Student: The target is a BMC domain-containing protein from Vallitalea: MDYALGMVEFKNIAMGITVTDLMVKAANVSIVKSLIACPGKYMVIIRGKLSAVNAAIDKSKEYEELVTDYFILGNPHESIFNSFDGKYEINKDEAMGIIETSNVPCLIEAADIIAKTARCYILKIKMARELGGKALVLFAGEVAAVEASSKAAIRYVTEKDKLISHSIIASPDPMIWDAIIK

The starting minibinder is: NKKKDYTEEDLLPIAVADIYRNGVSFTIKQRDEFFPVFLKLFKEHGGDEEATRKAYAEYLEEWKKEEAAN

Here is the predicted structure of the unmutated complex.
Amino acid sequence: MDYALGMVEFKNIAMGITVTDLMVKAANVSIVKSLIACPGKYMVIIRGKLSAVNAAIDKSKEYEELVTDYFILGNPHESIFNSFDGKYEINKDEAMGIIETSNVPCLIEAADIIAKTARCYILKIKMARELGGKALVLFAGEVAAVEASSKAAIRYVTEKDKLISHSIIASPDPMIWDAIIK
Amino acid sequence: NKKKDYTEEDLLPIAVADIYRNGVSFTIKQRDEFFPVFLKLFKEHGGDEEATRKAYAEYLEEWKKEEAAN
């Protein structure tokens, strides 16, 4: 089954949860992730067929005064969903890439670019809910693949003016794999 | 300044980022369909990246219109 991914951010927690309930009742989608963030925002990530994700997002637009952001990705690479489900294998002889962005939608797009440019897999997508909705992605693969995928993602994210930082660790110490992933 | 022979490894990141920049949702199979077009345009434009990217954007926009019609 080909899944699409959707995201909605709400400026109220109670109303965000309420509208999320309406969204999942209005369309055949499932919740991949939800989080409560400072300063009192609520974010939900959903998946389903593209038509269902569109319908759920359209439902949230009936409450547009509460919606601070939304996002739809029609054909996300399966590695993104695997990272949310914790399904990945670690090869400590590989390189690790790290990209940080100033918002979640651009980070998810970066992760998809990474997975589709070269043979990389997504290890973790972290949505740091400090100020501004920052996010980061950790990914792995052979060093040349990590370099190629990083270049593509960085080019895209920089053009959108959302890049915060990036790094490639060609041969991470085993303690890095253990500490950051788990 | 310094002339550089672009390899396919050099061009792939540019091509993939531009698929996203032009609002095209794609699978890996579609990436493999799009990349040869980028390479052909790159050769046709004498290795001029900006001219290639402009022509590629026009191709992707036309591709989107054809997909919407189906």

Every structure and binding effect here is computed rather than measured.

The first variant changes the binder's P to Y at position 13, T to K at position 27 and R to D at position 53. On the target, P13 touches A148, K151 and A152, T27 touches N75, and R53 pairs with E159 near R155. How would you characterise the impact on the bound state?

Tutor: It is predicted to be greatly destabilised, with no reliable placement of the binder. Crowding or a lost salt bridge could contribute, but the replacements cannot be judged separately. The starting design remains the reference, our best so far.

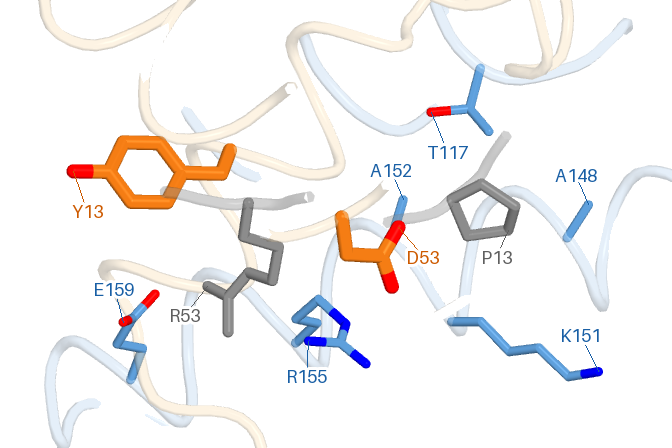
P to Y at position 13 and R to D at position 53, overlaid on the reference pose near target A148, A152, R155 and E159, with old side chains gray, new ones orange and target residues blue. Throughout, dashed lines are the polar contacts of just the one model drawn; a bond that most other predictions lack is treated as absent in the text.

Student: R21, in the binder's first helix, forms a salt bridge with target E159. Will the target be bound less tightly after R to L at position 21?

Tutor: Yes, far less tightly in the prediction, so the reference stays. No convincing complex emerges, which suggests that this particular design depends on the charge pair.

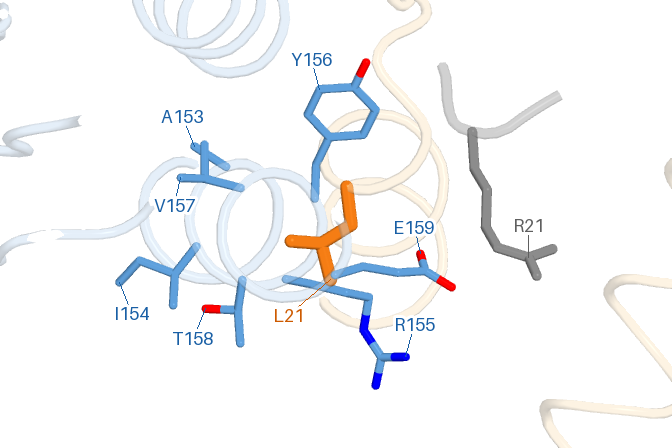
R to L at position 21, overlaid on the reference pose near target R155, Y156 and E159.

Student: V16, in the same helix, rests against target T117. Any binding penalty from V to L at position 16?

Tutor: Yes, a large predicted penalty, and valine is kept. The binder's placement becomes uncertain; perhaps the longer leucine does not fit between helix and target.

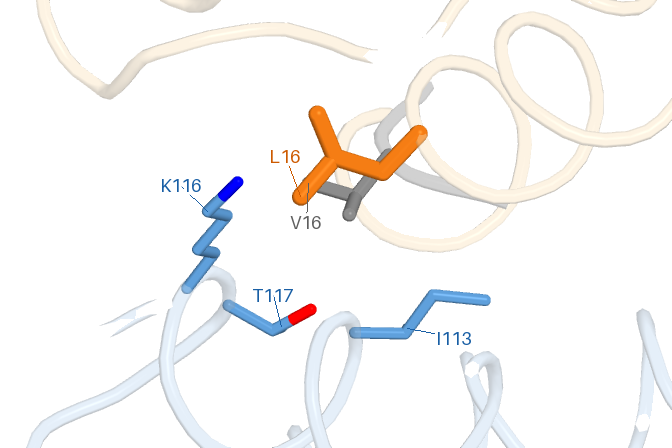
V to L at position 16, with target I113, K116 and T117.

Student: The binder's loop residue S25 hydrogen-bonds to the backbone of target N75. How does S to A at position 25 affect the bound state?

Tutor: The modelled bound state is destabilised, so serine stays. Alanine touches target G74 but has no hydroxyl, and the missing hydrogen bond probably explains the cost.

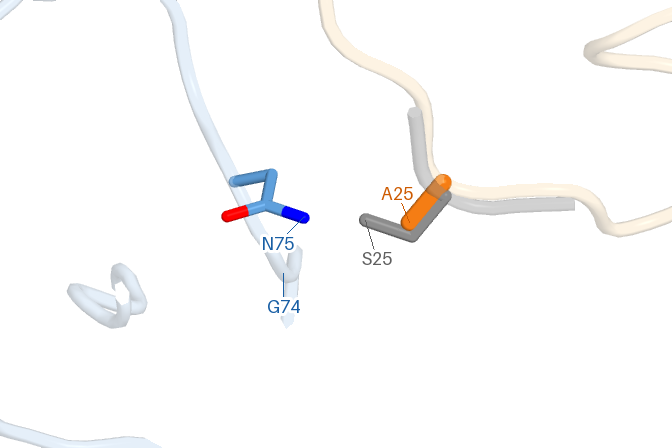
S to A at position 25, with target G74 and N75.

Student: Next come P to G at position 13, V to H at position 16 and E to Y at position 49. P13 meets the target around A152, V16 meets T117, and E49, in the third helix, pairs with target R155. Is the target held less tightly?

Tutor: Yes, much less tightly, as modelled, and none is retained. Without a dependable complex, I cannot distinguish the effects of a flexible glycine, a bulky histidine and a lost charge.

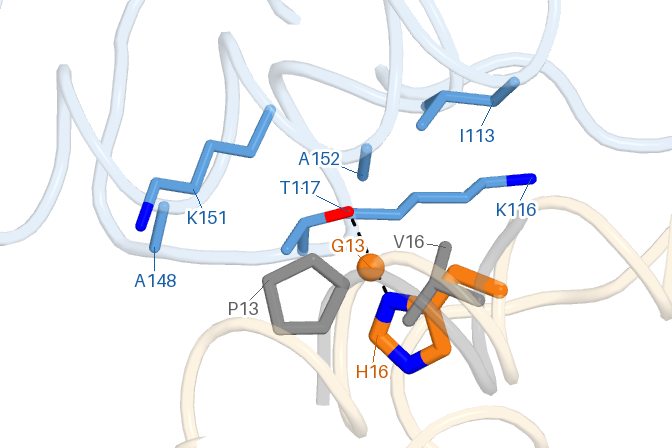
P to G at position 13 and V to H at position 16, with target I113, T117, A148 and A152.

Student: I14, in the first helix, lies against target R155. Any penalty from I to S at position 14?

Tutor: Yes, a heavy one is predicted, so isoleucine stays. Serine hydrogen-bonds to R155, but that apparently cannot replace nonpolar packing along the arginine's long side chain.

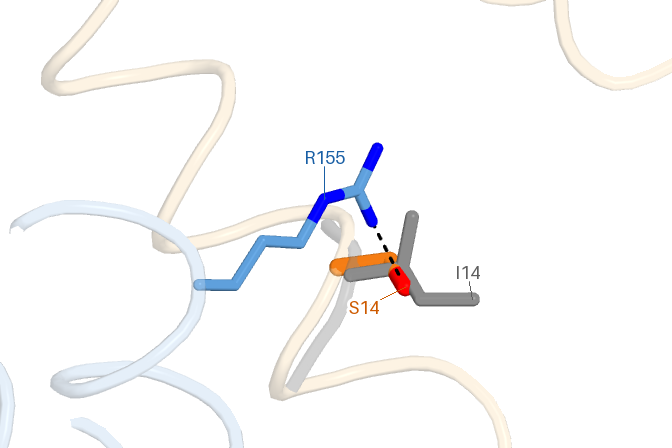
I to S at position 14, with target R155.

Student: How would you characterise the impact of P to K at position 13, where proline nestles against target A148, K151 and A152?

Tutor: The computed bound state is strongly destabilised, and the reference stands. No clear binding arrangement appears. Lysine may be too long for this spot, and it would bring positive charge near target K151.

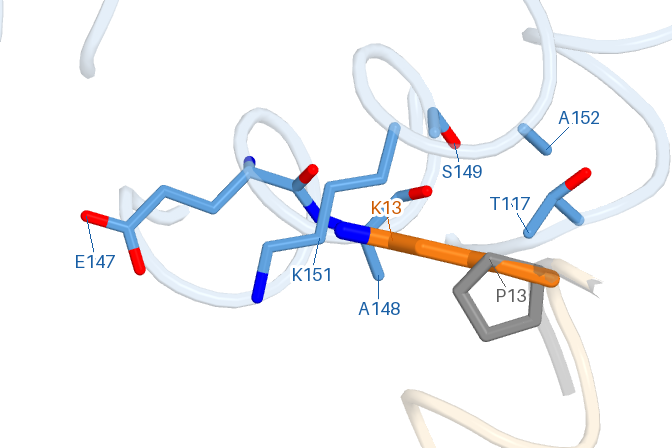
P to K at position 13, overlaid on the reference pose near target A148, K151 and A152.

Student: The binder's neighbouring L12 contacts target T117. Will binding be less tight after L to H at position 12?

Tutor: Yes, it is expected to be far looser, so leucine remains. The binder has no trustworthy placement, possibly because a polar ring substitutes poorly for leucine's hydrophobic packing.

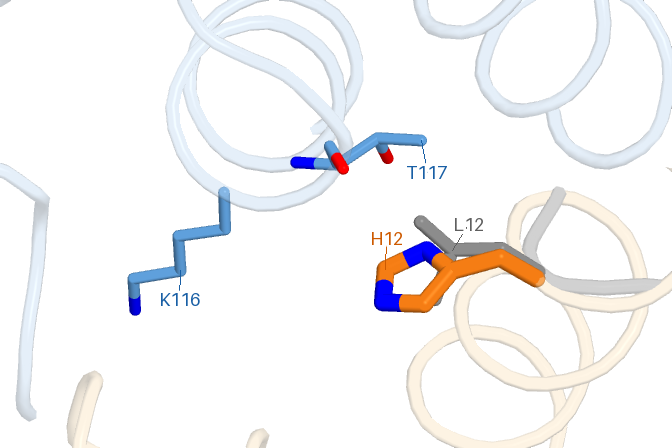
L to H at position 12, overlaid on the reference pose near target K116 and T117.

Student: Consider Y to H at position 20, G to K at position 23 and F to Y at position 26. Y20, in the first helix, touches target L73, E109, D112, I113 and Y156, hydrogen-bonding to D112. In the loop, G23 has no lasting target contact, while F26 lies against target K116 and bonds to it through its own backbone. Any binding penalty?

Tutor: None; it's a predicted bonus, and this variant becomes the reference. H20 keeps the D112 bond and the packing with I113 and Y156, Y26 holds K116 as before, and K23 finds no steady partner. Binder S25 gains packing and a backbone hydrogen bond at target G74. The loop may sit better, but no single replacement can take the credit.

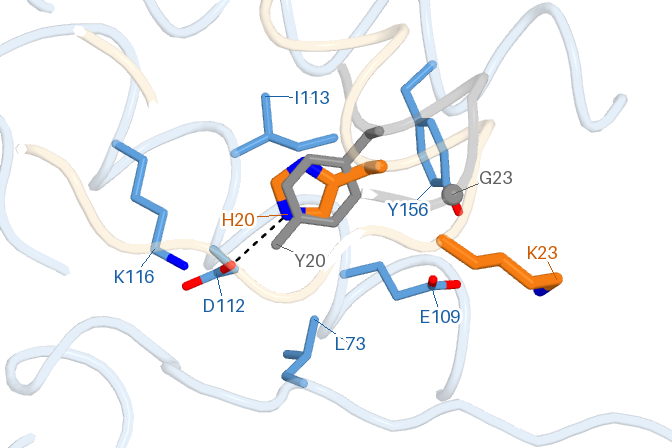
Y to H at position 20 and G to K at position 23, with target E109, D112, I113 and Y156.

Student: F34, in the binder's second helix, makes no consistent target contact. What does F to L at position 34 do to the bound state?

Tutor: It is essentially unaltered in the prediction, so the reference keeps phenylalanine. Leucine does not engage the target either, which probably explains the indifference.

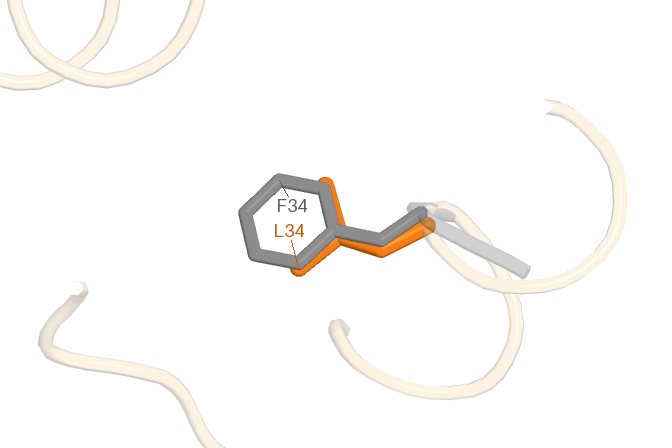
F to L at position 34, with no target residue close enough to draw.

Student: In this reference, binder R21 only grazes target Y156 and E159. Will the target be bound less tightly after R to L at position 21?

Tutor: No, more tightly, by prediction, and leucine joins the reference. It packs against Y156 and E159. Binder D18 no longer sits near the like-charged E159, and binder S25 trades its G74 contacts for another hydrogen bond to target N75. The same replacement was very costly in the starting design; with the salt bridge already gone, there is presumably little to lose and packing to gain.

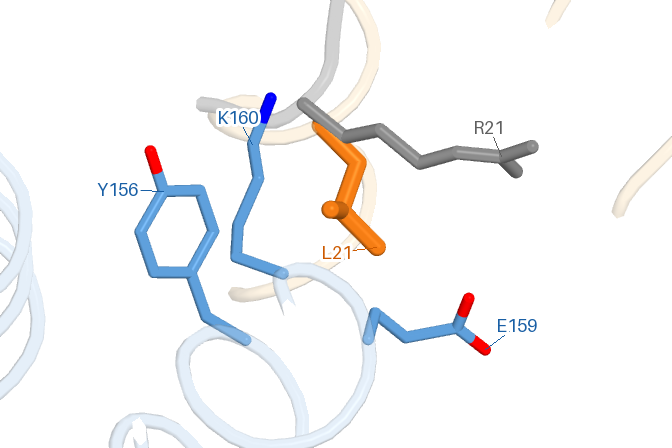
R to L at position 21, with target Y156, E159 and K160.

Student: Binder H20 now rests against target I113 and Y156. Any penalty from H to M at position 20?

Tutor: Yes, a severe computed penalty, so histidine stays. The complex is no longer well defined. Tyrosine and histidine both offer a flat ring capable of hydrogen bonding, which flexible methionine may be unable to imitate.

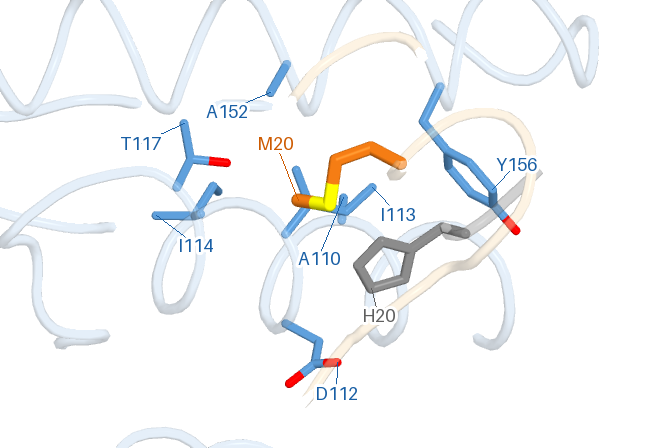
H to M at position 20, overlaid on the reference pose near target D112, I113 and Y156.

Student: How would you characterise L to H at position 21, given leucine's packing against target Y156 and E159?

Tutor: The bound state is predicted to be destabilised, and leucine is kept. Histidine hardly reaches those residues, binder D18 is near E159 again, and binder S25 returns to target G74. That reversal suggests leucine's packing helps seat this region.

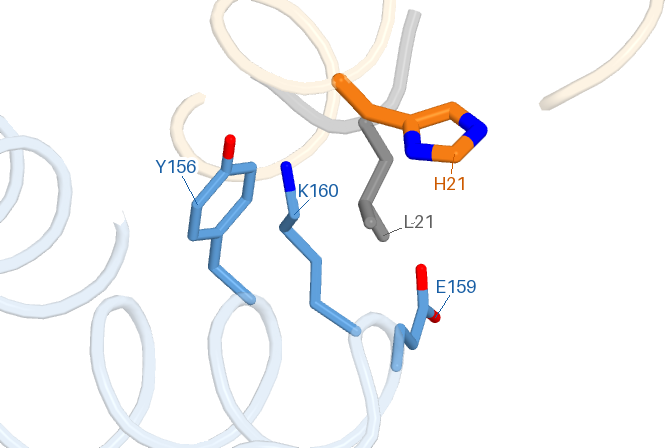
L to H at position 21, with target Y156, E159 and K160.

Student: Take S to H at position 25, Y to S at position 26 and I to F at position 28. S25 hydrogen-bonds to target N75, Y26 holds target K116, and I28, in the second helix, touches target H77 and K116. Is binding less tight?

Tutor: Yes, far less tight as computed, so the reference is unchanged. H25 touches target L73 and G74 and bonds to N75 through its own backbone. S26 keeps the backbone bond to K116 but loses the packing, and F28 loses H77. Binder P13 and R31 also lose their links to target A148 and T117, respectively. The whole binder may have shifted, though the cause is not isolated.

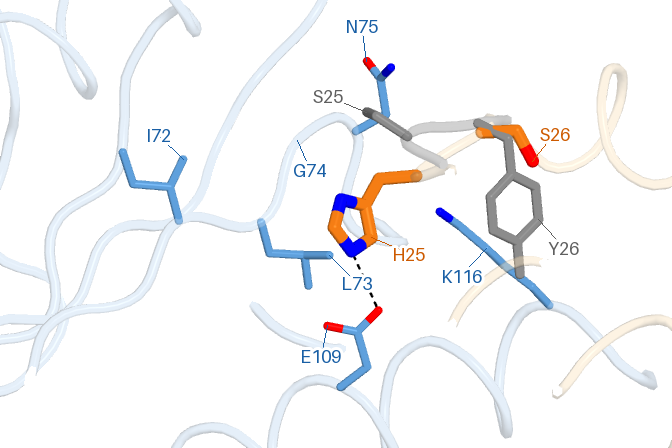
S to H at position 25 and Y to S at position 26, with target L73, G74, N75 and K116.

Student: Another variant combines L to I at position 12, L to Y at position 21 and R to H at position 31. On the target, L12 touches T117, L21 touches Y156 and E159, and the second helix's R31 hydrogen-bonds to the backbone of K116 and T117. Any penalty?

Tutor: Yes, a large one is predicted, and none is carried forward. No credible complex forms. Histidine may lack arginine's reach, but either leucine replacement could also be responsible.

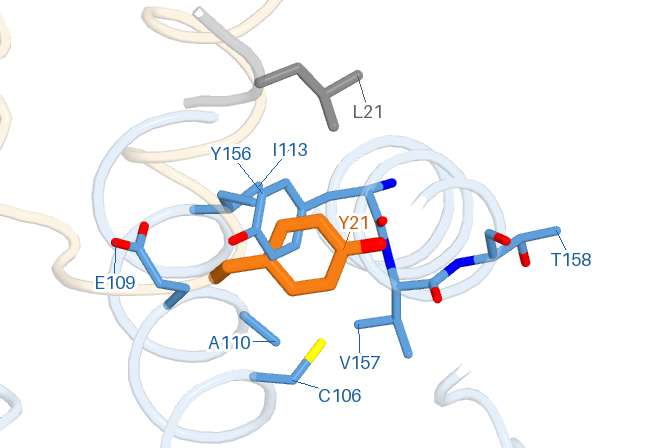
L to Y at position 21, overlaid on the reference pose near target E109, I113 and Y156.

Student: Binder P13 still contacts target A148, K151 and A152. What is the impact of P to A at position 13 on the bound state?

Tutor: The modelled bound state is stabilised, making this the reference. Alanine retains K151 and A152, while binder E9 now touches A148 and K151 and forms a salt bridge with the latter. Alanine is compact and suits a helix better than proline, which may let E9 settle against the target.

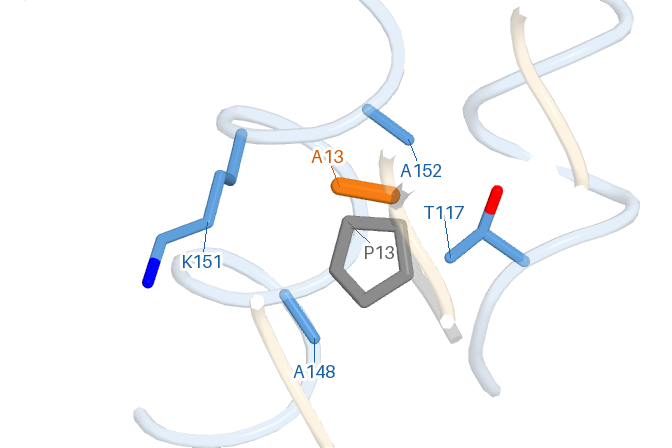
P to A at position 13, with target A148, K151 and A152.

Student: Binder I28 leans on target H77 and K116. Will the target be bound less tightly after I to V at position 28?

Tutor: No, about equally tightly in the prediction, so isoleucine stays. Valine keeps K116 but loses H77, suggesting that the H77 contact contributes little.

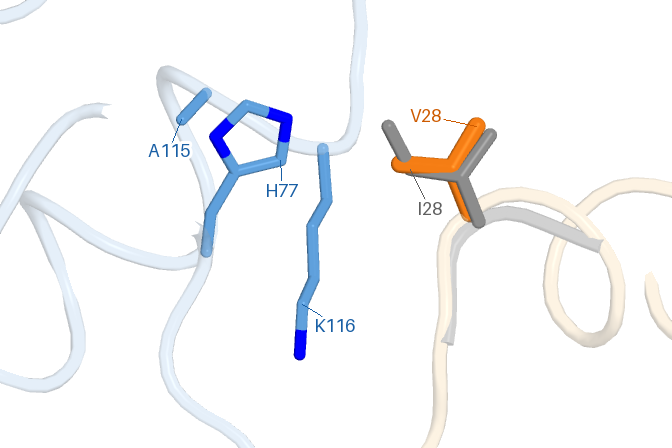
I to V at position 28, with target H77, A115 and K116.

Student: Which design is best overall?

Tutor: The one carrying A13, H20, L21, K23 and Y26. It is predicted to bind far better than the start, with a confidently modelled interface: NKKKDYTEEDLLAIAVADIHLNKVSYTIKQRDEFFPVFLKLFKEHGGDEEATRKAYAEYLEEWKKEEAAN

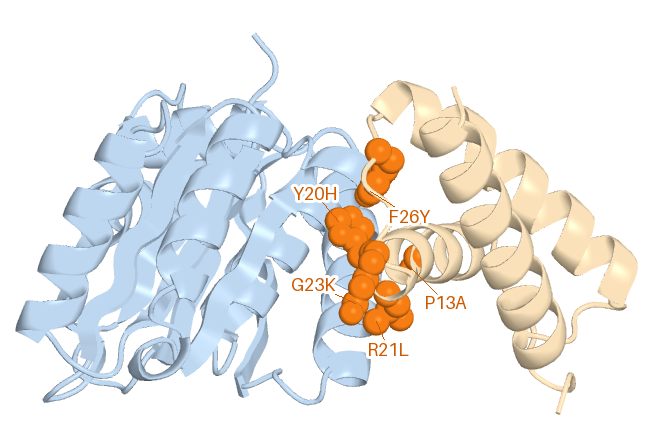
The whole final complex, with the target pale blue, the binder pale orange and side chains that differ from the start as orange spheres.

Student: What does this target want from a binder?

Tutor: The predictions favour a closely fitting first helix: small alanine at 13 against target K151 and A152, and nonpolar L12, I14 and V16 against target T117, R155 and I113, respectively. Position 20 appears to need a hydrogen-bonding ring; the final histidine bonds to target E109 and lies against D112, I113 and Y156. Leucine at 21 is favoured beside target Y156, E159 and K160, though its benefit appears only in designs carrying H20, K23 and Y26.

Beyond that helix, they favour serine at 25 for hydrogen bonds to target G74 and N75, and either isoleucine or valine at 28. The best model also keeps an aromatic residue at 26 against target K116, R31 bonded to the target backbone, and salt bridges from binder E9 and D10 to K151, E49 to R155 and R53 to E159, although none of these is tested alone.

They argue against a long, positive side chain at 13, extra bulk at 16, polar replacements at 12 or 14, methionine at 20, histidine at 21 and removing the hydroxyl at 25.